Interviewer: The target is the N,N'-diacetylchitobiose-specific phosphotransferase enzyme IIA component from Bacillota: MDSQVINVAMEIILHAGEARNLATKAMSAELRGEREESNKLLSSAKESIKKAHLCQTKVIQEEARGHKIEIGLLFIHAQDTLMTIATEVNVIEQMINMNQHLEDKINKLICK

The starting binder is an antibody Fv: VH: EVQLVESGGGLVKPGGSLRLSCAASGFTFSNYNMHWVRQTPEKRLEWVATIWGDIPFSYFPDSVKGRFTISRDNAKNSLYLQMNSLRAEDTAVYYCARDLSDYDYYARFTMAVWGQGTTVTVSS VL: DIVMTQTPLSLSVTPGQPASISCKSSQRLQLSEDKNLLNWYLQKPGQSPQLLIYYASTRASGVPDRFSGSGSGTDFTLKISRVEAEDVGVYYCMQALQFPPTFGGGTKVEIK

The two are predicted to dock like this:
């Protein structure tokens, strides 16, 4: 396997892992009532997903130019990892949105 | 308790072969990436090989690629390093190492658990 | 390969005094704004390496708070606020961002 492809695979995995860690922290902040911090961390998690996709795009562009690139098992694993974590981040986002919606409804009922 | 115990080191002539073993205990061995790292007589640390836990993939630096093979037997909680075509510069203490976490992707190559090492001497 | 350069090569410290070790990388180790993939290890006499610090500044479990890591990008520092007899040994930095992972040459710390 080309050392460049291995390092791209590792970069995808690392950025995806950062996204997962940030999203997990966002949920924790939300549960502590820290809505602004939660939203900031979630935004940062989405940025890490974008960075992982940029690495992925770099490989696709090299193939489109006709360069021979050996796609190995680690790169396939990196793609699986990215897609799985991107889904996890989306689910956490929906959970945070649902919690904020419910909290807003409860606050309206209490203040009336 | 997490433990790694290497064995199989010894004195070998240049061009010879040697197989190192690492017995693991205290954790779910199959979940972890495992590594071999060597320490030269000059006390320099060099990464030698990695085998992934979650995919059947391994990788090596150019200095040992084609000469060394890494393998694992998850049923026996064992890691192996097959070293062929040994050279004087392969003389070192060889450590097996486990990642900090099987789950945190930043912990990959954060080699947190090390064995005691086994000595390989390649000399005429 | 990313080259890791440690200074000083050796350090003699009076017990109870601070110590500082520098590690410089030939390339940036920054994955994200506050995440640098730089590890510190201690190898005590007759022992195997043990992890002290990961992510440049996070102490591993069981590591005393007199050890602290800092830095970002290409410049990293390990500090021991008050050196104790058990802290003698060789300290290594290691980058975990790119394949192959690479170590610094080591810094020997002794008690005078």
């Amino acid at each position: 396997m080309d050392s460049q492809v291995i390092n791209v695979a590792m970069e995808i995995i690392l950025h995806a892992g950062e996204a997962r860690n940030l999203a997990t922290k966002a949920m924790s902040a939300e549960l502590r009532g820290e809505r602004e911090e939660s939203n900031k961390l979630l935004s940062s998690a989405k940025e890490s997903i974008k960075k992982a996709h940029l690495c992925q795009t770099k490989v696709i562009q090299e193939e489109a130019r006709g360069h021979k690139i050996e796609i190995g098992l680690l790169f396939i694993h990196a793609q699986d990892t990215l897609m799985t974590i991107a889904t996890e981040v989306n689910v956490i986002e929906q959970m945070i949105n649902m919690n904020q919606h419910l909290e807003d409804k409860i606050n309206k009922l209490i203040c009336k | 308790e997490v433990q790694l115990v290497e064995s199989g080191g010894g004195l070998v002539k240049p061009g010879g072969s040697l197989r190192l073993s690492c017995a693991a205990s205290g954790f779910t061995f199959s979940n972890y990436n495992m590594h071999w790292v060597r320490q030269t007589p000059e006390k320099r640390l060099e990464w030698v090989a990695t085998i992934w836990g979650d995919i059947p993939f391994s990788y090596f630096p150019d200095s040992v690629k084609g000469r060394f093979t890494i393998s694992r037997d998850n049923a026996k909680n064992s890691l192996y390093l097959q070293m062929n075509s040994l050279r004087a510069e392969d003389t070192a203490v060889y450590y097996c190492a486990r990642d900090l976490s099987d789950y945190d992707y930043y912990a990959r190559f954060t080699m947190a658990v090390w064995g005691q090492g086994t000595t390989v001497t390649v000399s005429s | 390969d990313i080259v890791m350069t440690q200074t000083p090569l050796s350090l003699s410290v009076t017990p109870g005094q601070p110590a500082s070790i520098s590690c410089k990388s030939s390339q940036r180790l920054q994955l994200s704004e506050d995440k640098n993939l730089l590890n510190w290890y201690l190898q005590k006499p007759g022992q195997s390496p043990q992890l002290l610090i990961y992510y440049a500044s996070t102490r591993a479990s069981g590591v005393p708070d007199r050890f602290s890591g800092s830095g970002s990008g290409t410049d990293f520092t390990l500090k021991i606020s008050r050196v104790e007899a058990e802290d003698v040994g060789v300290y290594y930095c290691m980058q975990a961002l790119q394949f192959p992972p690479t170590f610094g040459g080591g810094t020997k710390v002794e008690i005078k």

Where do they meet?

Designer: On a mostly helical surface. H: and L: mark the antibody's heavy and light chains, target residues have no prefix, and numbering is sequential along each chain. CDR-H2 covers L73, L74 and H77, while CDR-H3 lies along the helix from M10 to R20. CDR-L1 meets L14, H15 and E18, and CDR-L3 reaches I6 and N7. The structures and the binding outcomes drawn from them are computed, not measured.

Interviewer: What happens with H:F57L, H:R108S, L:Q98A and L:F99M together?

Designer: Predicted binding is far weaker. Originally, H:F57 rests against M1, I6, L73 and L74, L:F99 against I6, and L:Q98 against N7, while H:R108 grazes H77. Losing two aromatic rings from a hydrophobic patch may hurt, but the new complex cannot be placed reliably, and no single replacement can be blamed.

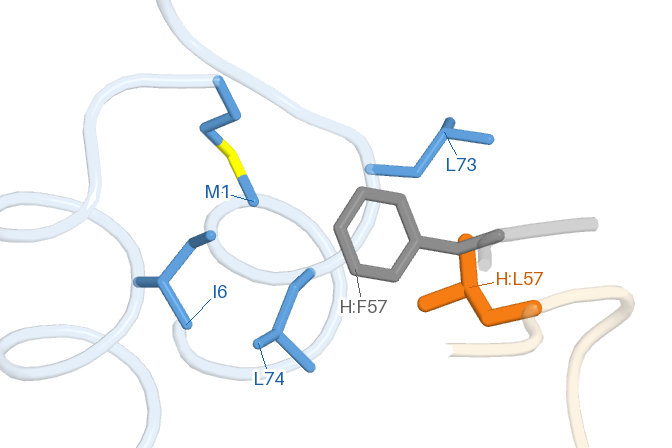
H:F57L beside target M1, I6, L73 and L74, with the old side chain gray, the new one orange and target residues blue. Only one of the repeated predictions is pictured each time, with dashes for its possible hydrogen bonds; a bond that most other predictions lack is treated as absent in the text.

Interviewer: And L:S32K, in CDR-L1?

Designer: Predicted affinity decreases. Serine hydrogen-bonds to E18, whereas lysine lies against it and forms a salt bridge. That looks favorable, so the contacts don't explain the loss.

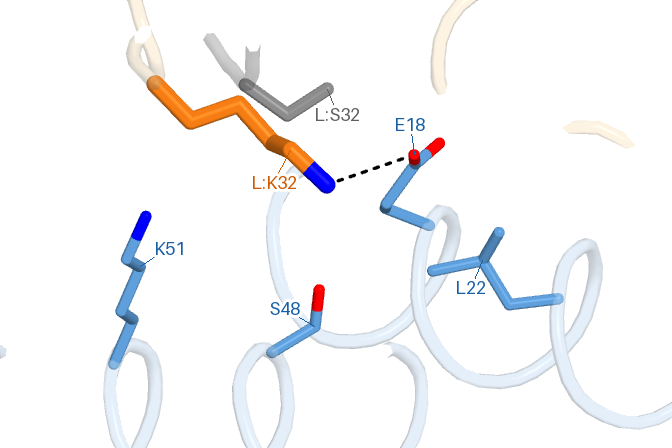
L:S32K with target E18, L22, S48 and K51.

Interviewer: What about combining L:S32Y, L:K35V, L:Q98N and L:F99L?

Designer: That design comes out far behind in the prediction. It removes the serine that bonds to E18 and a lysine near that acid, and alters both CDR-L3 residues facing I6 and N7. Disturbing two loops at once may be too much, though there is no trustworthy model of the new contacts.

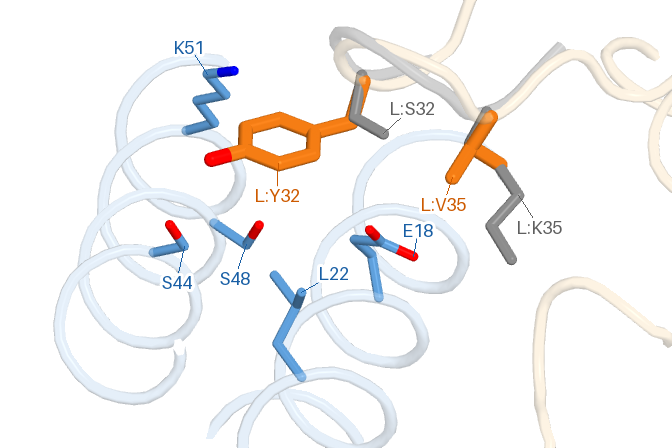
L:S32Y and L:K35V near target E18, L22, S44, S48 and K51.

Interviewer: How does L:S32G fare?

Designer: Predicted binding is essentially unchanged. Glycine gives up the hydrogen bond to E18 and only brushes H15 and K51, which suggests that bond is dispensable.

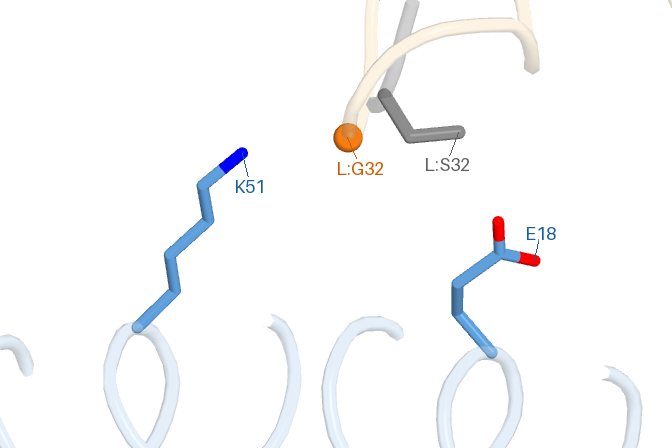
L:S32G with target E18 and K51.

Interviewer: And H:Y103W, in CDR-H3?

Designer: It comes out about level in the prediction. Tyrosine's packing against R20 gives way to a backbone hydrogen bond with the same residue, apparently an even trade. The starting sequence remains the working design.

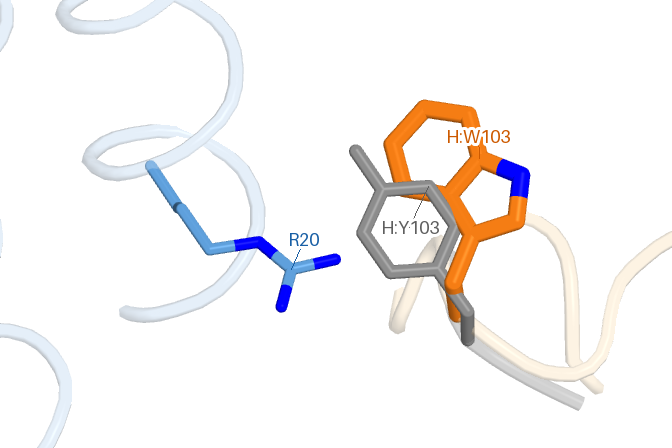
H:Y103W beside target R20.

Interviewer: What do H:D54S, H:I55N, H:P56L and H:Y106N do together?

Designer: Predicted binding is reduced. CDR-H2 loses the hydrogen bond from H:D54 to H77 and the packing of H:I55 and H:P56 around L73. H:N106 hydrogen-bonds to N21 and the backbone of L14 and E18, and L:K35 gains a salt bridge to E18. Those polar gains may not repay the lost hydrophobic cover, although the effects can't be separated.

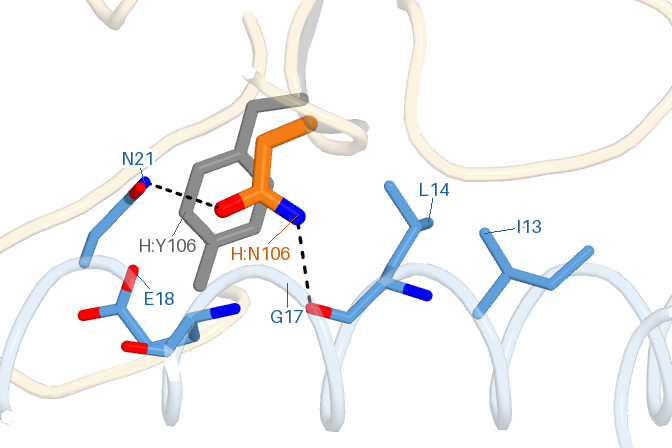
H:Y106N among target I13, L14, G17, E18 and N21.

Interviewer: What about H:Y106Q alone?

Designer: Predicted affinity increases, and this becomes the working design. Tyrosine lies against L14 and E18 and hydrogen-bonds to E18, while glutamine only skims that stretch. Meanwhile L:K35 forms a salt bridge with E18. Perhaps removing the ring from this spot lets the lysine reach the acid, outweighing the contact H:I55 loses with L73.

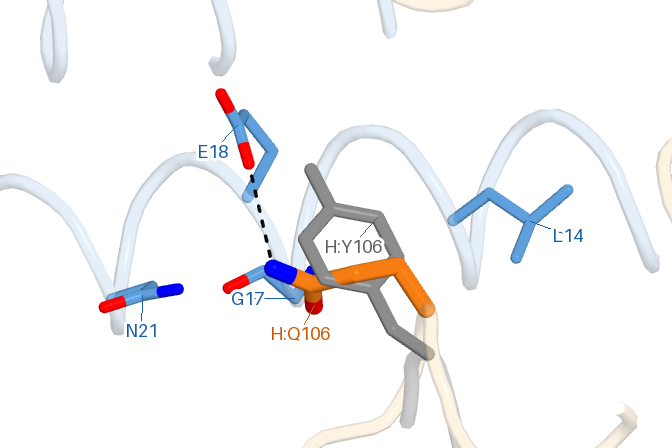
H:Y106Q with target L14, G17, E18 and N21.

Interviewer: How does H:I55A compare with that?

Designer: Predicted binding is weaker. Alanine still touches H77, as isoleucine does, but its neighbors shift: H:P56 leaves L73 and H:F57 leaves M1, although new contacts appear elsewhere. The larger, branched side chain may help seat CDR-H2.

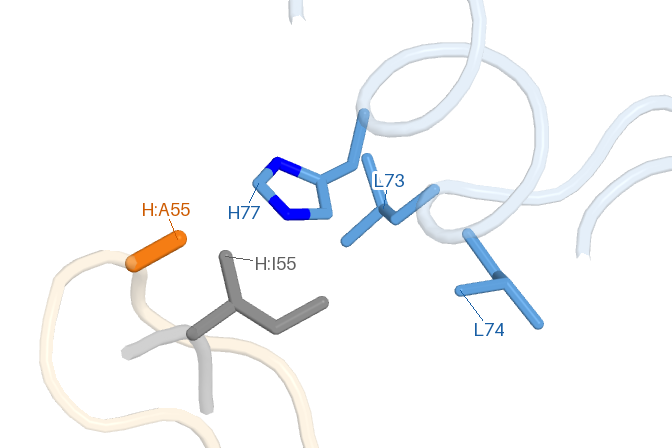
H:I55A beside target L73, L74 and H77.

Interviewer: What comes of H:Y105D, H:R108L, L:L97R and L:Q98Y?

Designer: The design comes out ahead in the prediction, and all four replacements are carried forward. H:R108 has no stable contact, but leucine there settles against M10, I13 and L14, a fitting match for a nonpolar helix face. L:R97 forms a salt bridge with E11, where leucine hardly reached the target.

In exchange, position H:105 gives up tyrosine's packing on I13, G17, T81 and I85, position L:98 loosens from N7, and H:Y103 leaves R20. The new packing and charge pair plausibly outweigh this, but the gain belongs to the group.

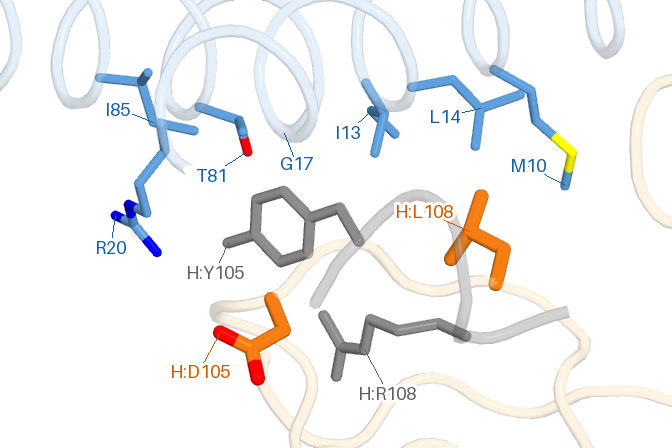
H:Y105D and H:R108L with target M10, I13, L14, G17, R20, T81 and I85.

Interviewer: And if H:L108V follows?

Designer: Predicted affinity decreases. Valine keeps M10 but misses I13 and L14, and H:W52 also loses I13. Both side chains are hydrophobic, so leucine's extra reach seems to matter.

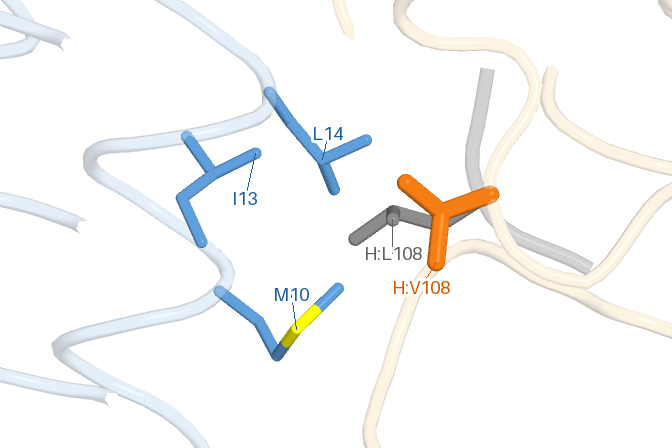
H:L108V beside target M10, I13 and L14.

Interviewer: What does L:K35Y do?

Designer: It falls behind the working design in the prediction. Tyrosine still lies against E18 but cannot replace lysine's salt bridge, and L:S32 loses its packing there too. That points to a role for the positive charge.

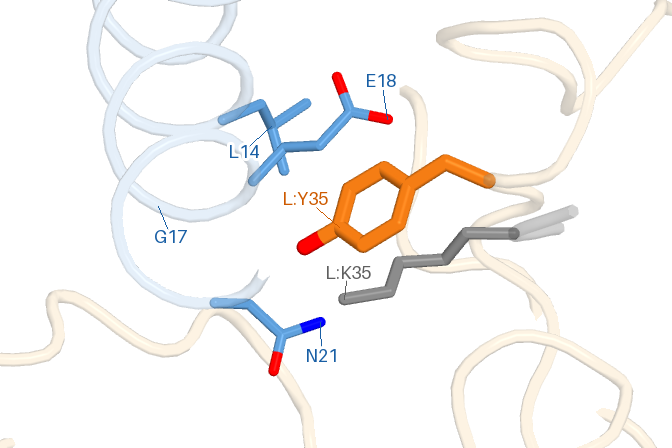
L:K35Y with target L14, G17, E18 and N21.

Interviewer: How about H:D54V, H:Y59L, L:K35R and L:L37A?

Designer: Predicted binding is about the same, so they aren't kept. Arginine preserves the E18 salt bridge and also reaches N21. Position L:37 loses L14, H:59 moves from M10 to I6, and H:54 stays at the fringe of H77. Retaining the charge may help, but gains and losses could be cancelling.

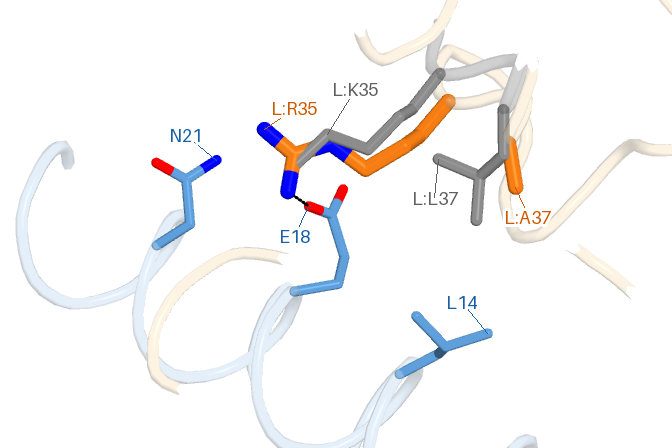
L:K35R and L:L37A near target L14, E18 and N21.

Interviewer: And H:Y59V by itself?

Designer: Predicted affinity holds roughly steady. Valine contacts I6 where tyrosine contacts M10, and H:W52 slips off I13 and H77. This position seems to tolerate a smaller side chain with a different nonpolar partner.

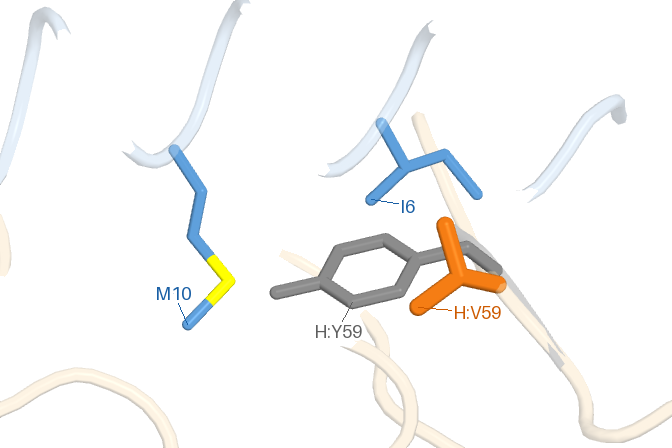
H:Y59V with target I6 and M10.

Interviewer: What about H:Q106Y, which restores the original residue?

Designer: Predicted binding is effectively unchanged, and glutamine stays. Both residues now touch I13 and G17, and tyrosine extends to T81 and I85, the surface H:Y105 once covered. It no longer sits on E18, which may be why glutamine's earlier advantage disappears. A replacement's effect can depend on its neighbors.

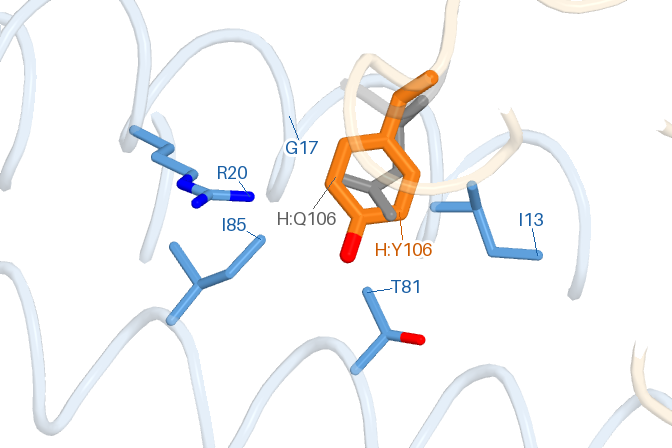
H:Q106Y among target I13, G17, R20, T81 and I85.

Interviewer: How does the charge reversal H:D54R fare?

Designer: Predicted binding is stronger, making this the working design. Aspartate only grazes H77 by now, and arginine has no consistent target contact, so the effect looks indirect. In CDR-H3, H:D104 trades its backbone bond with R20 for a hydrogen bond to H77. H:D105 gains a salt bridge to R20 and contact with G17, while H:Q106 loses its packing. Removing a negative charge near H77 may let those aspartates rearrange.

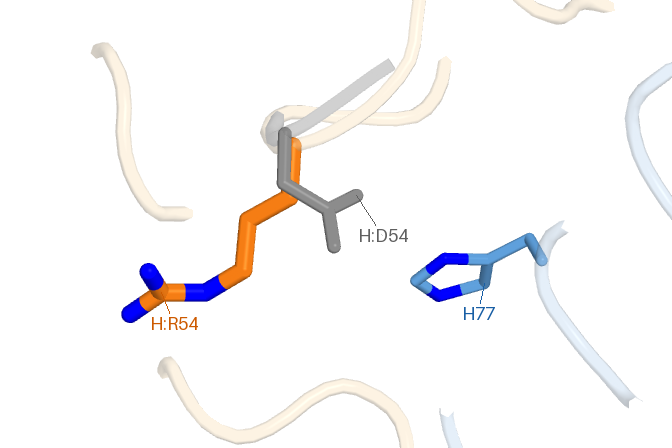
H:D54R near target H77.

Interviewer: And H:T110I?

Designer: There is no real change in predicted affinity, so threonine stays. Neither residue makes lasting contact with the target from this CDR-H3 position.

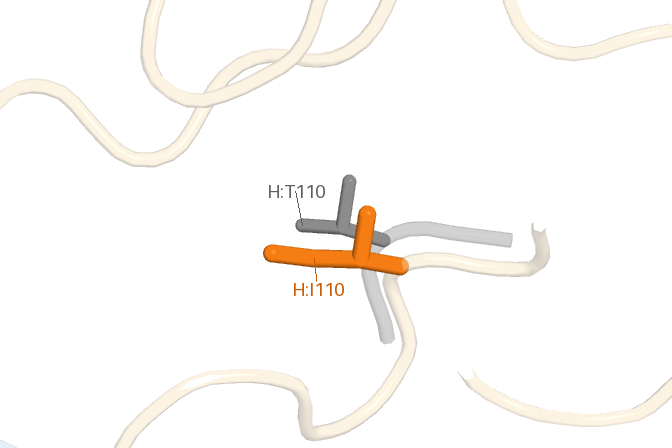
H:T110I, with no target residue close enough to be drawn.

Interviewer: What does H:P56L do alone?

Designer: It reduces predicted binding. Proline rests on L73, whereas leucine finds no stable partner. H:F57 also shifts from M1 to H77, and H:D105 loses I85. Proline's rigid ring probably holds a loop shape that hydrophobicity alone cannot supply.

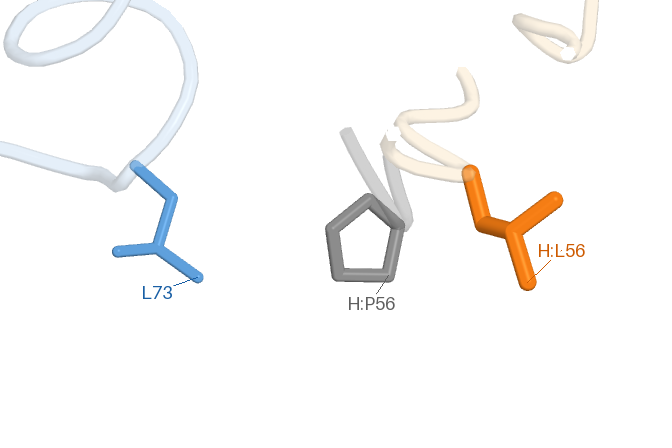
H:P56L beside target L73.

Interviewer: Which design is best overall?

Designer: The one carrying H:D54R, H:Y105D, H:Y106Q, H:R108L, L:L97R and L:Q98Y. Its predicted binding is far stronger than the starting design's, with moderate confidence in the modelled interface.

Its sequence is: VH: EVQLVESGGGLVKPGGSLRLSCAASGFTFSNYNMHWVRQTPEKRLEWVATIWGRIPFSYFPDSVKGRFTISRDNAKNSLYLQMNSLRAEDTAVYYCARDLSDYDDQALFTMAVWGQGTTVTVSS VL: DIVMTQTPLSLSVTPGQPASISCKSSQRLQLSEDKNLLNWYLQKPGQSPQLLIYYASTRASGVPDRFSGSGSGTDFTLKISRVEAEDVGVYYCMQARYFPPTFGGGTKVEIK

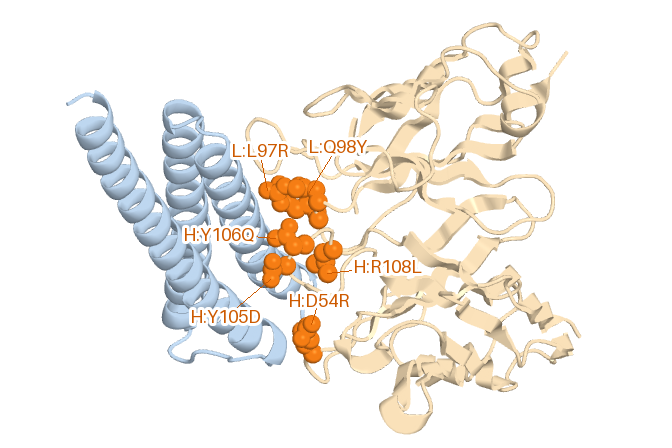
The whole final complex, with the target pale blue, the binder pale orange and side chains that differ from the start as orange spheres.

Interviewer: So what does this target want from a binder?

Designer: The predictions favor hydrophobic cover flanked by matched charges. H:W52, H:I55, H:P56 and H:F57 cover the patch around L73, L74 and H77. Leucine at H:108 joins H:F109 on M10, L:F99 covers I6, and L:L31 covers L14. Around these, E18 appears to want a positive side chain at L:35. The best design also pairs L:R97 with E11, H:D105 with R20 and H:D104 with H77, though none of those is tested alone. Arginine is favored over aspartate at H:54, apparently indirectly.

The predictions argue against shortening H:I55 or H:L108, swapping H:P56 for leucine, or putting tyrosine at L:35. The steepest predicted losses come in combinations that replace L:F99 along with other residues. Positions H:59, H:103 and H:110 look more forgiving, and H:106 depends on its surroundings. At L:32, small residues are favored over lysine, even though lysine adds a salt bridge.